# Editing a minibinder against a bacterial phosphatase domain

The target is a tyrosine-specific protein phosphatase domain-containing protein from Candidatus Competibacteraceae: MKVTVLSRPEAERYTQKSPWVHLSIADPFSGVRRPRRACPRKVDALYLQFLDATPEEIENDPERGEVAPFLFNTDQAERIVAFLDQHRNAAVDVVVNCEMGISRSSAVANFVLEYLSLGQAPFAPPHYYPNPYVLEVLREAGFRRRSAKPVA

The starting design is a 72-residue helical minibinder: MKILRELFKELSLAIPNLNKAEIKILWKALEEIIEKIRSRGPLTEEEYKIIKEIEKLQRRLILYIIRAEKEE

The site is mostly loops. It offers acidic side chains, including Asp27, Asp52, Glu57 and Glu63, alongside hydrophobic ones such as Phe29, Met100, Ile102 and Tyr129. The binder meets it with its second and third helices and the loop between them. All structures and effects on binding here come from computer modelling, not experiment.

## Mutant 1

Q: What comes of changing binder glutamate 55 to lysine and isoleucine 66 to lysine?

A: Predicted binding is unchanged from the starting design. Lys55 replaces a like-charge encounter with target Asp52 with a salt bridge to target Asp27. However, Lys66 gives up most of isoleucine's packing against target Phe29 and Phe70, so gain and loss may cancel.

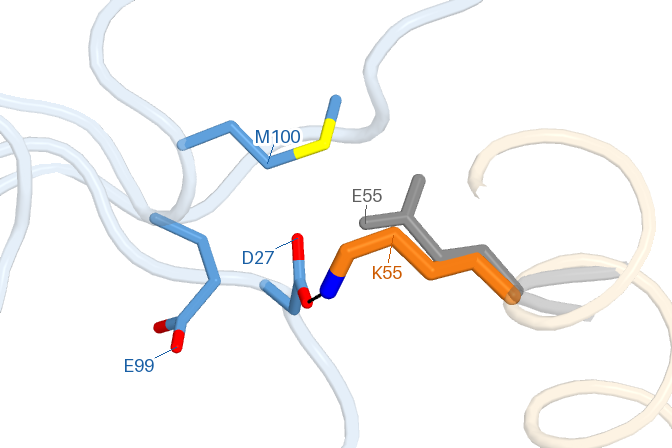
Glutamate 55 to lysine near target Asp27, Glu99 and Met100, with the old side chain gray, the new one orange and target residues blue. Only one of the repeated predictions is pictured each time, with dashes for its possible hydrogen bonds; the discussion ignores those that don't recur across predictions.

## Mutant 2

Q: And isoleucine 66 to lysine with arginine 67 to lysine?

A: This ranks about level with the start. Lys66 keeps target Phe29 but loses Phe70, and Lys67 drops arginine's salt bridges to target Glu63 and Glu66. Those contacts at the end of the third helix appear dispensable.

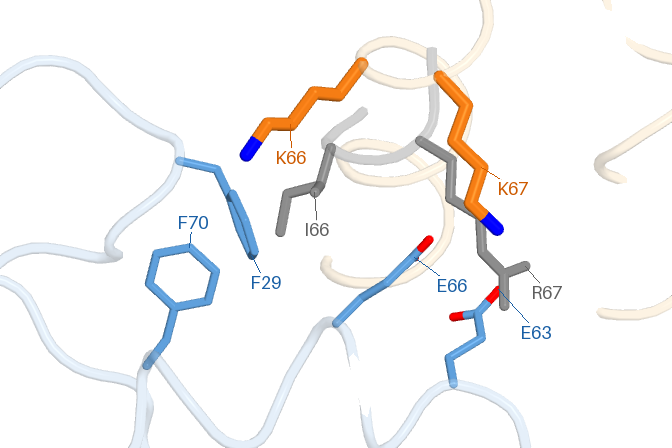
Lysines at 66 and 67 beside target Phe29, Glu63, Glu66 and Phe70.

## Mutant 3

Q: How do glutamate 45 to leucine and leucine 63 to phenylalanine fare?

A: They leave predicted binding where it was. Binder position 45 only grazes target Tyr129 either way, and Phe63 lies against target Glu66 and Val67 much as leucine did.

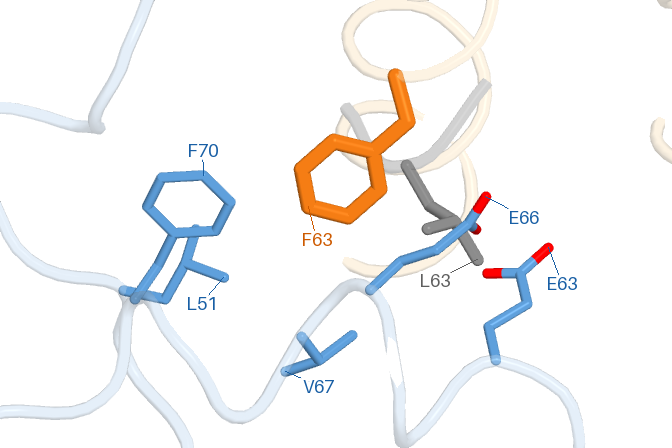
Leucine 63 to phenylalanine near target Glu63, Glu66 and Val67.

## Mutant 4

Q: What about glutamate 31 to valine and isoleucine 62 to tyrosine?

A: The ranking holds steady. Val31 loses a salt bridge to target Arg8 but also escapes the like charge of target Glu99, plausibly an even trade. Tyr62 rests on target Phe29 instead of Asp27.

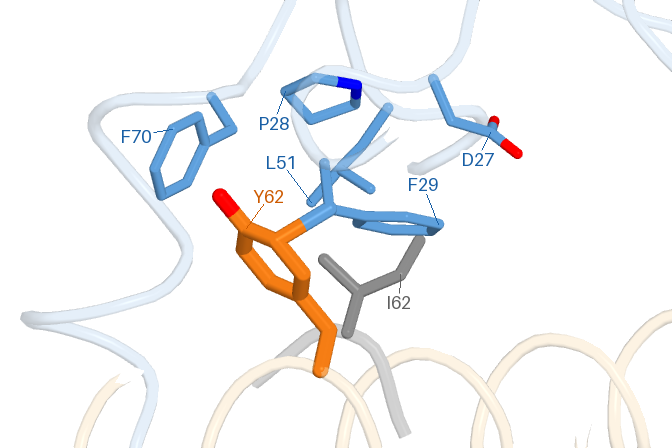
Isoleucine 62 to tyrosine near target Asp27 and Phe29.

## Mutant 5

Q: What happens with isoleucine 51 to valine and glutamate 55 to arginine?

A: The pair is predicted to improve binding greatly. Where glutamate faced a like charge, Arg55 bridges target Asp27 and Asp52, despite the nearby target Arg104. Binder Arg59 also pairs with Asp52, while the smaller Val51 eases away from target Ile102. Charge matching is the likeliest explanation, though the edits are not separated. Both carry forward in the new best design so far.

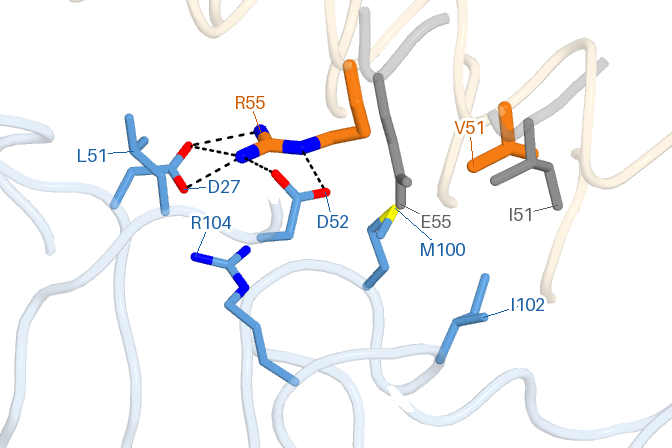
Arginine 55 and valine 51 among target Asp27, Asp52, Met100, Ile102 and Arg104.

## Mutant 6

Q: On that background, what do tryptophan 27 to glutamine and arginine 55 to lysine do?

A: Predicted binding is reduced. Binder Trp27 hydrogen-bonded to target Asp27 and lay against target Ser30 and Glu99, whereas glutamine finds no lasting partner. Lys55 keeps the bridge to target Asp52 but not Asp27. Either loss could matter.

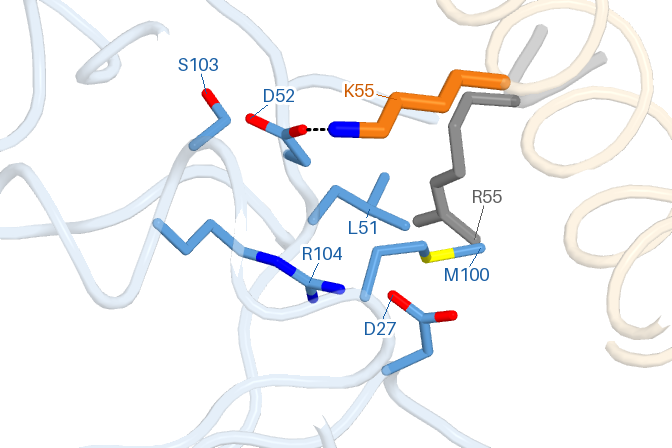
Arginine 55 to lysine near target Asp27, Asp52 and Met100.

## Mutant 7

Q: Where do glutamate 45 to glutamine and tyrosine 48 to threonine lead?

A: The mutant ranks far lower, and the model cannot place it reliably. Binder Tyr48 had covered target Ile102 and Tyr129, which short threonine would struggle to do. Since position 45 accepted leucine earlier, the missing ring is the stronger suspect.

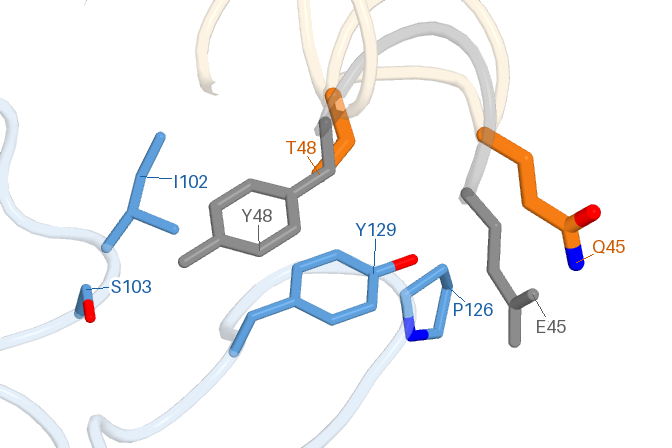
Tyrosine 48 to threonine and glutamate 45 to glutamine, with target Ile102 and Tyr129.

## Mutant 8

Q: How about glutamate 35 to aspartate and lysine 52 to glutamate?

A: These are predicted to impair binding severely. Asp35 keeps a hydrogen bond to target Ser7, though it leaves target Pro9. Reversing the charge at binder position 52 breaks the salt bridge to target Glu57 and brings an acid to an acidic surface, probably the larger cost.

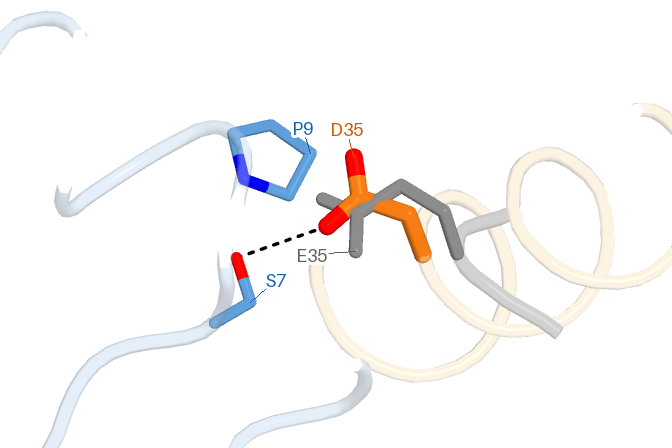
Glutamate 35 to aspartate beside target Ser7 and Pro9.

## Mutant 9

Q: What follows from arginine 55 to lysine with leucine 63 to histidine?

A: The design ranks lower. Lys55 again loses target Asp27, and binder Arg59 loses its bridge to target Asp52. His63 gains a hydrogen bond to target Glu66 but gives up hydrophobic contact with target Val67, apparently too little compensation.

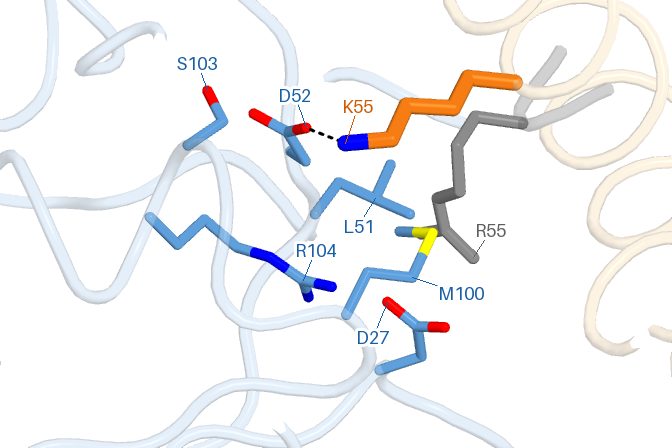
Arginine 55 to lysine near target Asp27, Asp52 and Arg104.

## Mutant 10

Q: What is the effect of valine 51 to alanine and arginine 60 to histidine?

A: Predicted binding falls sharply. Ala51 no longer reaches target Ile102, and the shorter, mostly neutral His60 loses arginine's salt bridge to target Glu63. Binder Arg59 also lets go of target Asp52 and Ala53. The cost cannot be pinned on either edit.

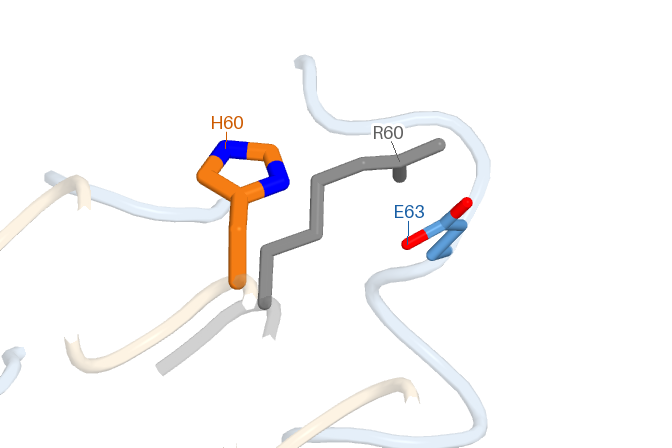
Arginine 60 to histidine with target Glu63.

## Mutant 11

Q: How does the binder respond to arginine 38 to leucine and isoleucine 62 to tyrosine?

A: It ranks lower, and its pose shifts. Binder Arg38 formed a salt bridge with target Glu10 and a hydrogen bond to the target Met100 backbone, while leucine can only nestle against Met100. Tyr62, now against target Phe29 and Phe70, was tolerated in mutant 4, which points toward position 38.

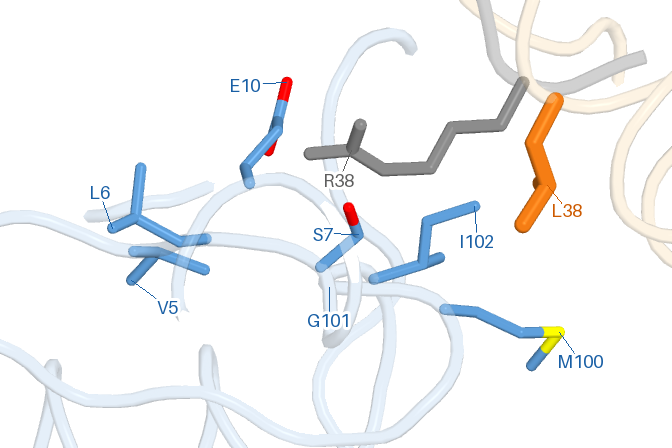
Arginine 38 to leucine near target Ser7, Glu10, Met100 and Ile102.

## Mutant 12

Q: What if arginine 55 to lysine accompanies arginine 59 to phenylalanine?

A: This is predicted to impair binding. Phe59 settles among target Pro28, Phe29, Leu51, Val67 and Phe70, but the binder moves, and neither edited position retains its salt bridge to target Asp52. The added hydrophobic contact seems not to repay that loss.

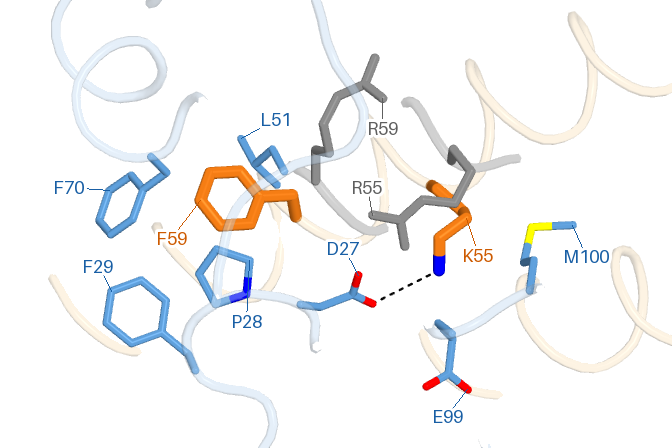
Phenylalanine 59 and lysine 55 with target Asp27, Phe29, Leu51, Phe70 and Met100.

## Mutant 13

Q: And lysine 52 to leucine with arginine 59 to methionine?

A: Predicted binding is greatly reduced. Leu52 loses the bridge to target Glu57, and Met59 keeps only target Ala53. Binder Arg55 loses its bridge to target Asp52 too. As in mutant 8, removing positive charge here looks costly.

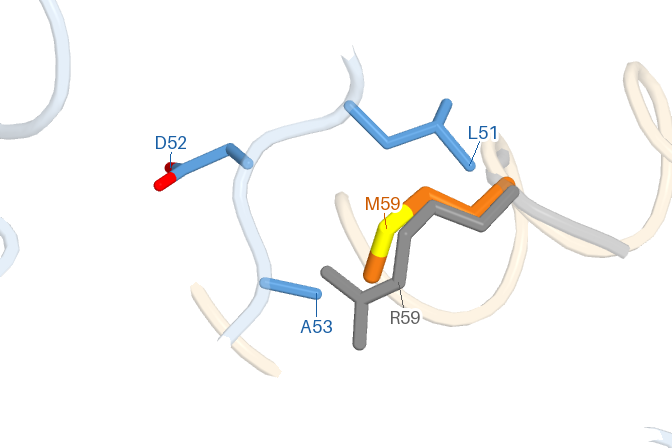
Arginine 59 to methionine near target Leu51, Asp52 and Ala53.

## Mutant 14

Q: What do glutamate 31 to asparagine and isoleucine 65 to tyrosine bring?

A: Predicted binding is improved. Neutral Asn31 gives up target Arg8 but hydrogen-bonds to target Glu99, formerly a like-charged neighbor. Tyr65 lies against target Phe29, which isoleucine only brushed, and binder Trp27 and Ile62 join it there. Either edit may help, and both are kept in the new best design so far.

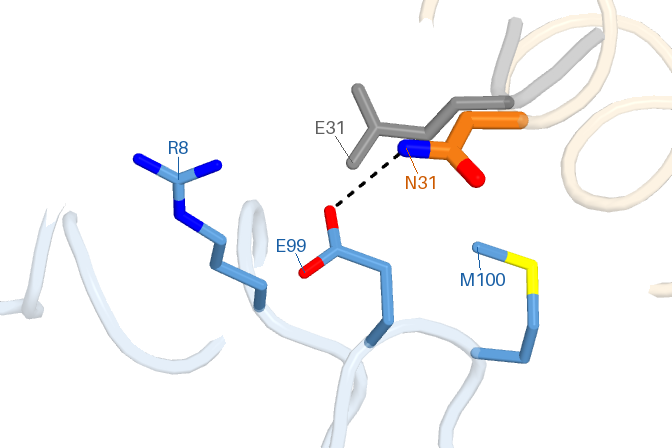
Glutamate 31 to asparagine near target Arg8, Glu99 and Met100.

## Mutant 15

Q: How do glycine 41 to serine and leucine 63 to tyrosine compare with that design?

A: They rank far lower. Ser41 skims target His127 as glycine did, and Tyr63 keeps leucine's partners, target Glu63 and Glu66. Binder Lys24, Trp27 and Tyr64 lose contacts elsewhere, but the contacts do not clearly explain so large a drop.

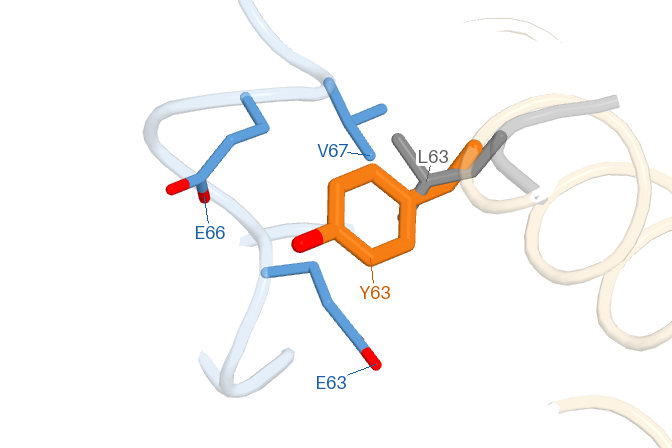
Leucine 63 to tyrosine beside target Glu63, Glu66 and Val67.

## Mutant 16

Q: What results from asparagine 31 to tryptophan and glutamate 35 to leucine?

A: Predicted binding declines. Trp31 still touches target Glu99 and Met100 but lacks asparagine's hydrogen bond, and binder Trp27 loses target Val32 and Glu99, perhaps through crowding. Leu35 trades a like charge near target Glu10 for contact with target Pro9, without rescuing the pair.

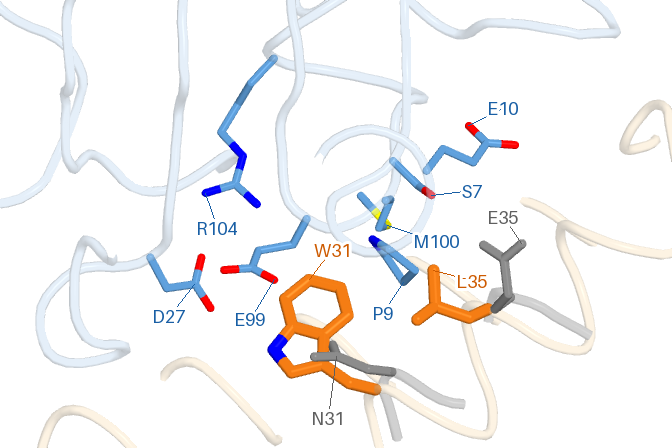
Tryptophan 31 and leucine 35 with target Pro9, Glu10, Glu99 and Met100.

## Mutant 17

Q: What about lysine 28 to leucine and glycine 41 to alanine?

A: Predicted binding is essentially unchanged. Binder position 28 has no stable partner before or after, and Ala41 stays at the fringe of target His127. Glycine is evidently not required there.

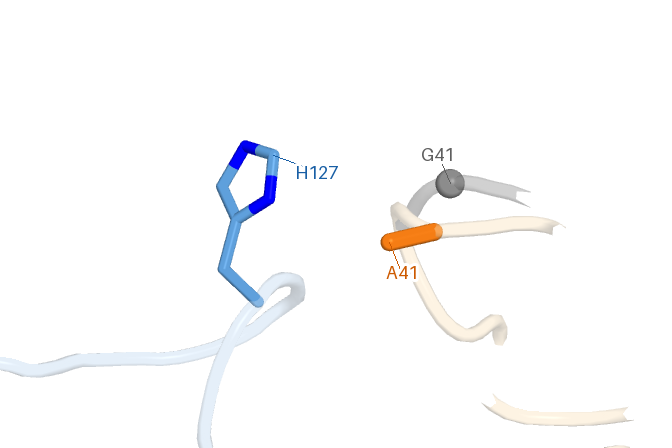
Glycine 41 to alanine beside target His127.

## Mutant 18

Q: How do tryptophan 27 to tyrosine and glutamate 69 to histidine fare?

A: They rank about the same as the best design so far. Tyr27 preserves the hydrogen bond to target Asp27, though it exchanges target Phe29, Val32 and Glu99 for Ser30. His69 loses a hydrogen bond to target Ser30. An aromatic hydrogen-bond donor may be enough at binder position 27.

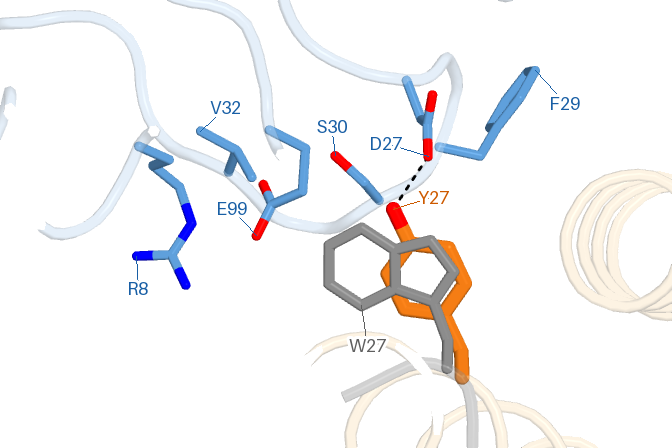
Tryptophan 27 to tyrosine near target Asp27, Phe29, Ser30 and Val32.

## Mutant 19

Q: What happens with leucine 43 to phenylalanine and arginine 55 to lysine?

A: The pair is predicted to improve binding. Phe43 keeps target Ile102, Tyr129 and the backbone hydrogen bond to target Pro126, adding contact with target His127 while losing a backbone bond to Tyr129. Lys55 stays against target Asp52 but loses the salt bridge, along with a hydrogen bond to target Ser103. Since arginine 55 to lysine otherwise appears in lower-ranked mutants, the larger ring probably drives the gain, though it is never tested alone. Both edits are kept.

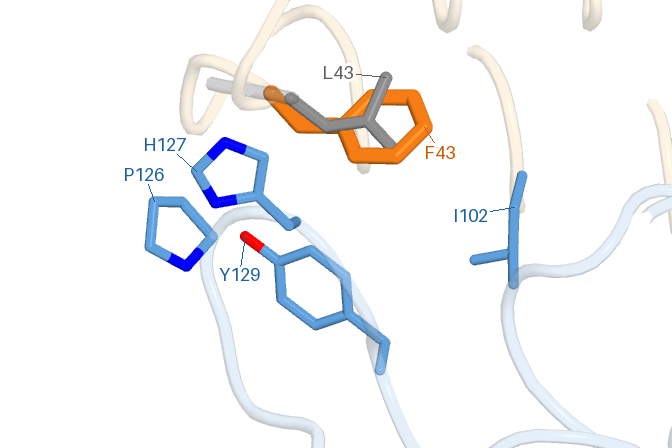
Leucine 43 to phenylalanine among target Ile102, Pro126, His127 and Tyr129.

## What this target wants

Mutant 19 is the best design overall and ranks far higher than the start. It carries Asn31, Phe43, Val51, Lys55 and Tyr65: MKILRELFKELSLAIPNLNKAEIKILWKALNEIIEKIRSRGPFTEEEYKIVKEIKKLQRRLILYYIRAEKEE

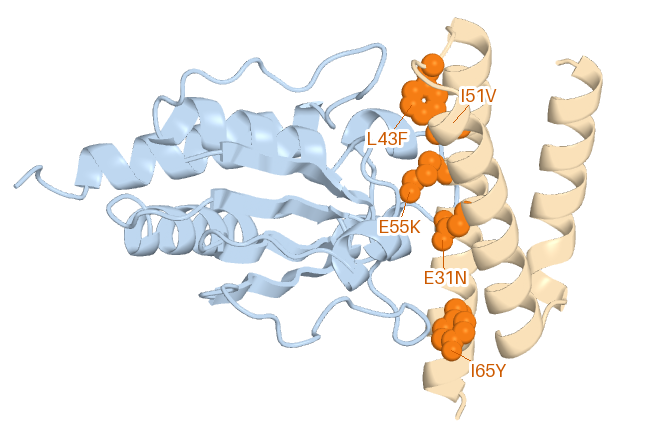
The final complex, with the target pale blue, the binder pale orange and side chains that differ from the start as orange spheres.

The predictions favor positive charge along the binder's third helix, at 52, 55, 59 and 60, facing the target's acidic loops and Glu57, although not every salt bridge persists in the final model. They also favor binder Arg38, which reaches target Glu10 and the Met100 backbone.

Aromatic side chains appear to suit the flanks: binder Phe43 and Tyr48 by target Tyr129, and binder Tyr65 on target Phe29. Binder position 27 does well with tryptophan or tyrosine bonded to target Asp27, and position 31 with a small, neutral hydrogen-bonding partner for target Glu99. Binder positions 28, 66, 67 and 69 look forgiving.

Because the edits come in pairs, the cautions are inferences. The modelled results argue against acids at binder positions 52 and 55, removing the charge at 38, 52, 59 or 60, shrinking Tyr48, and putting polar rings at 63.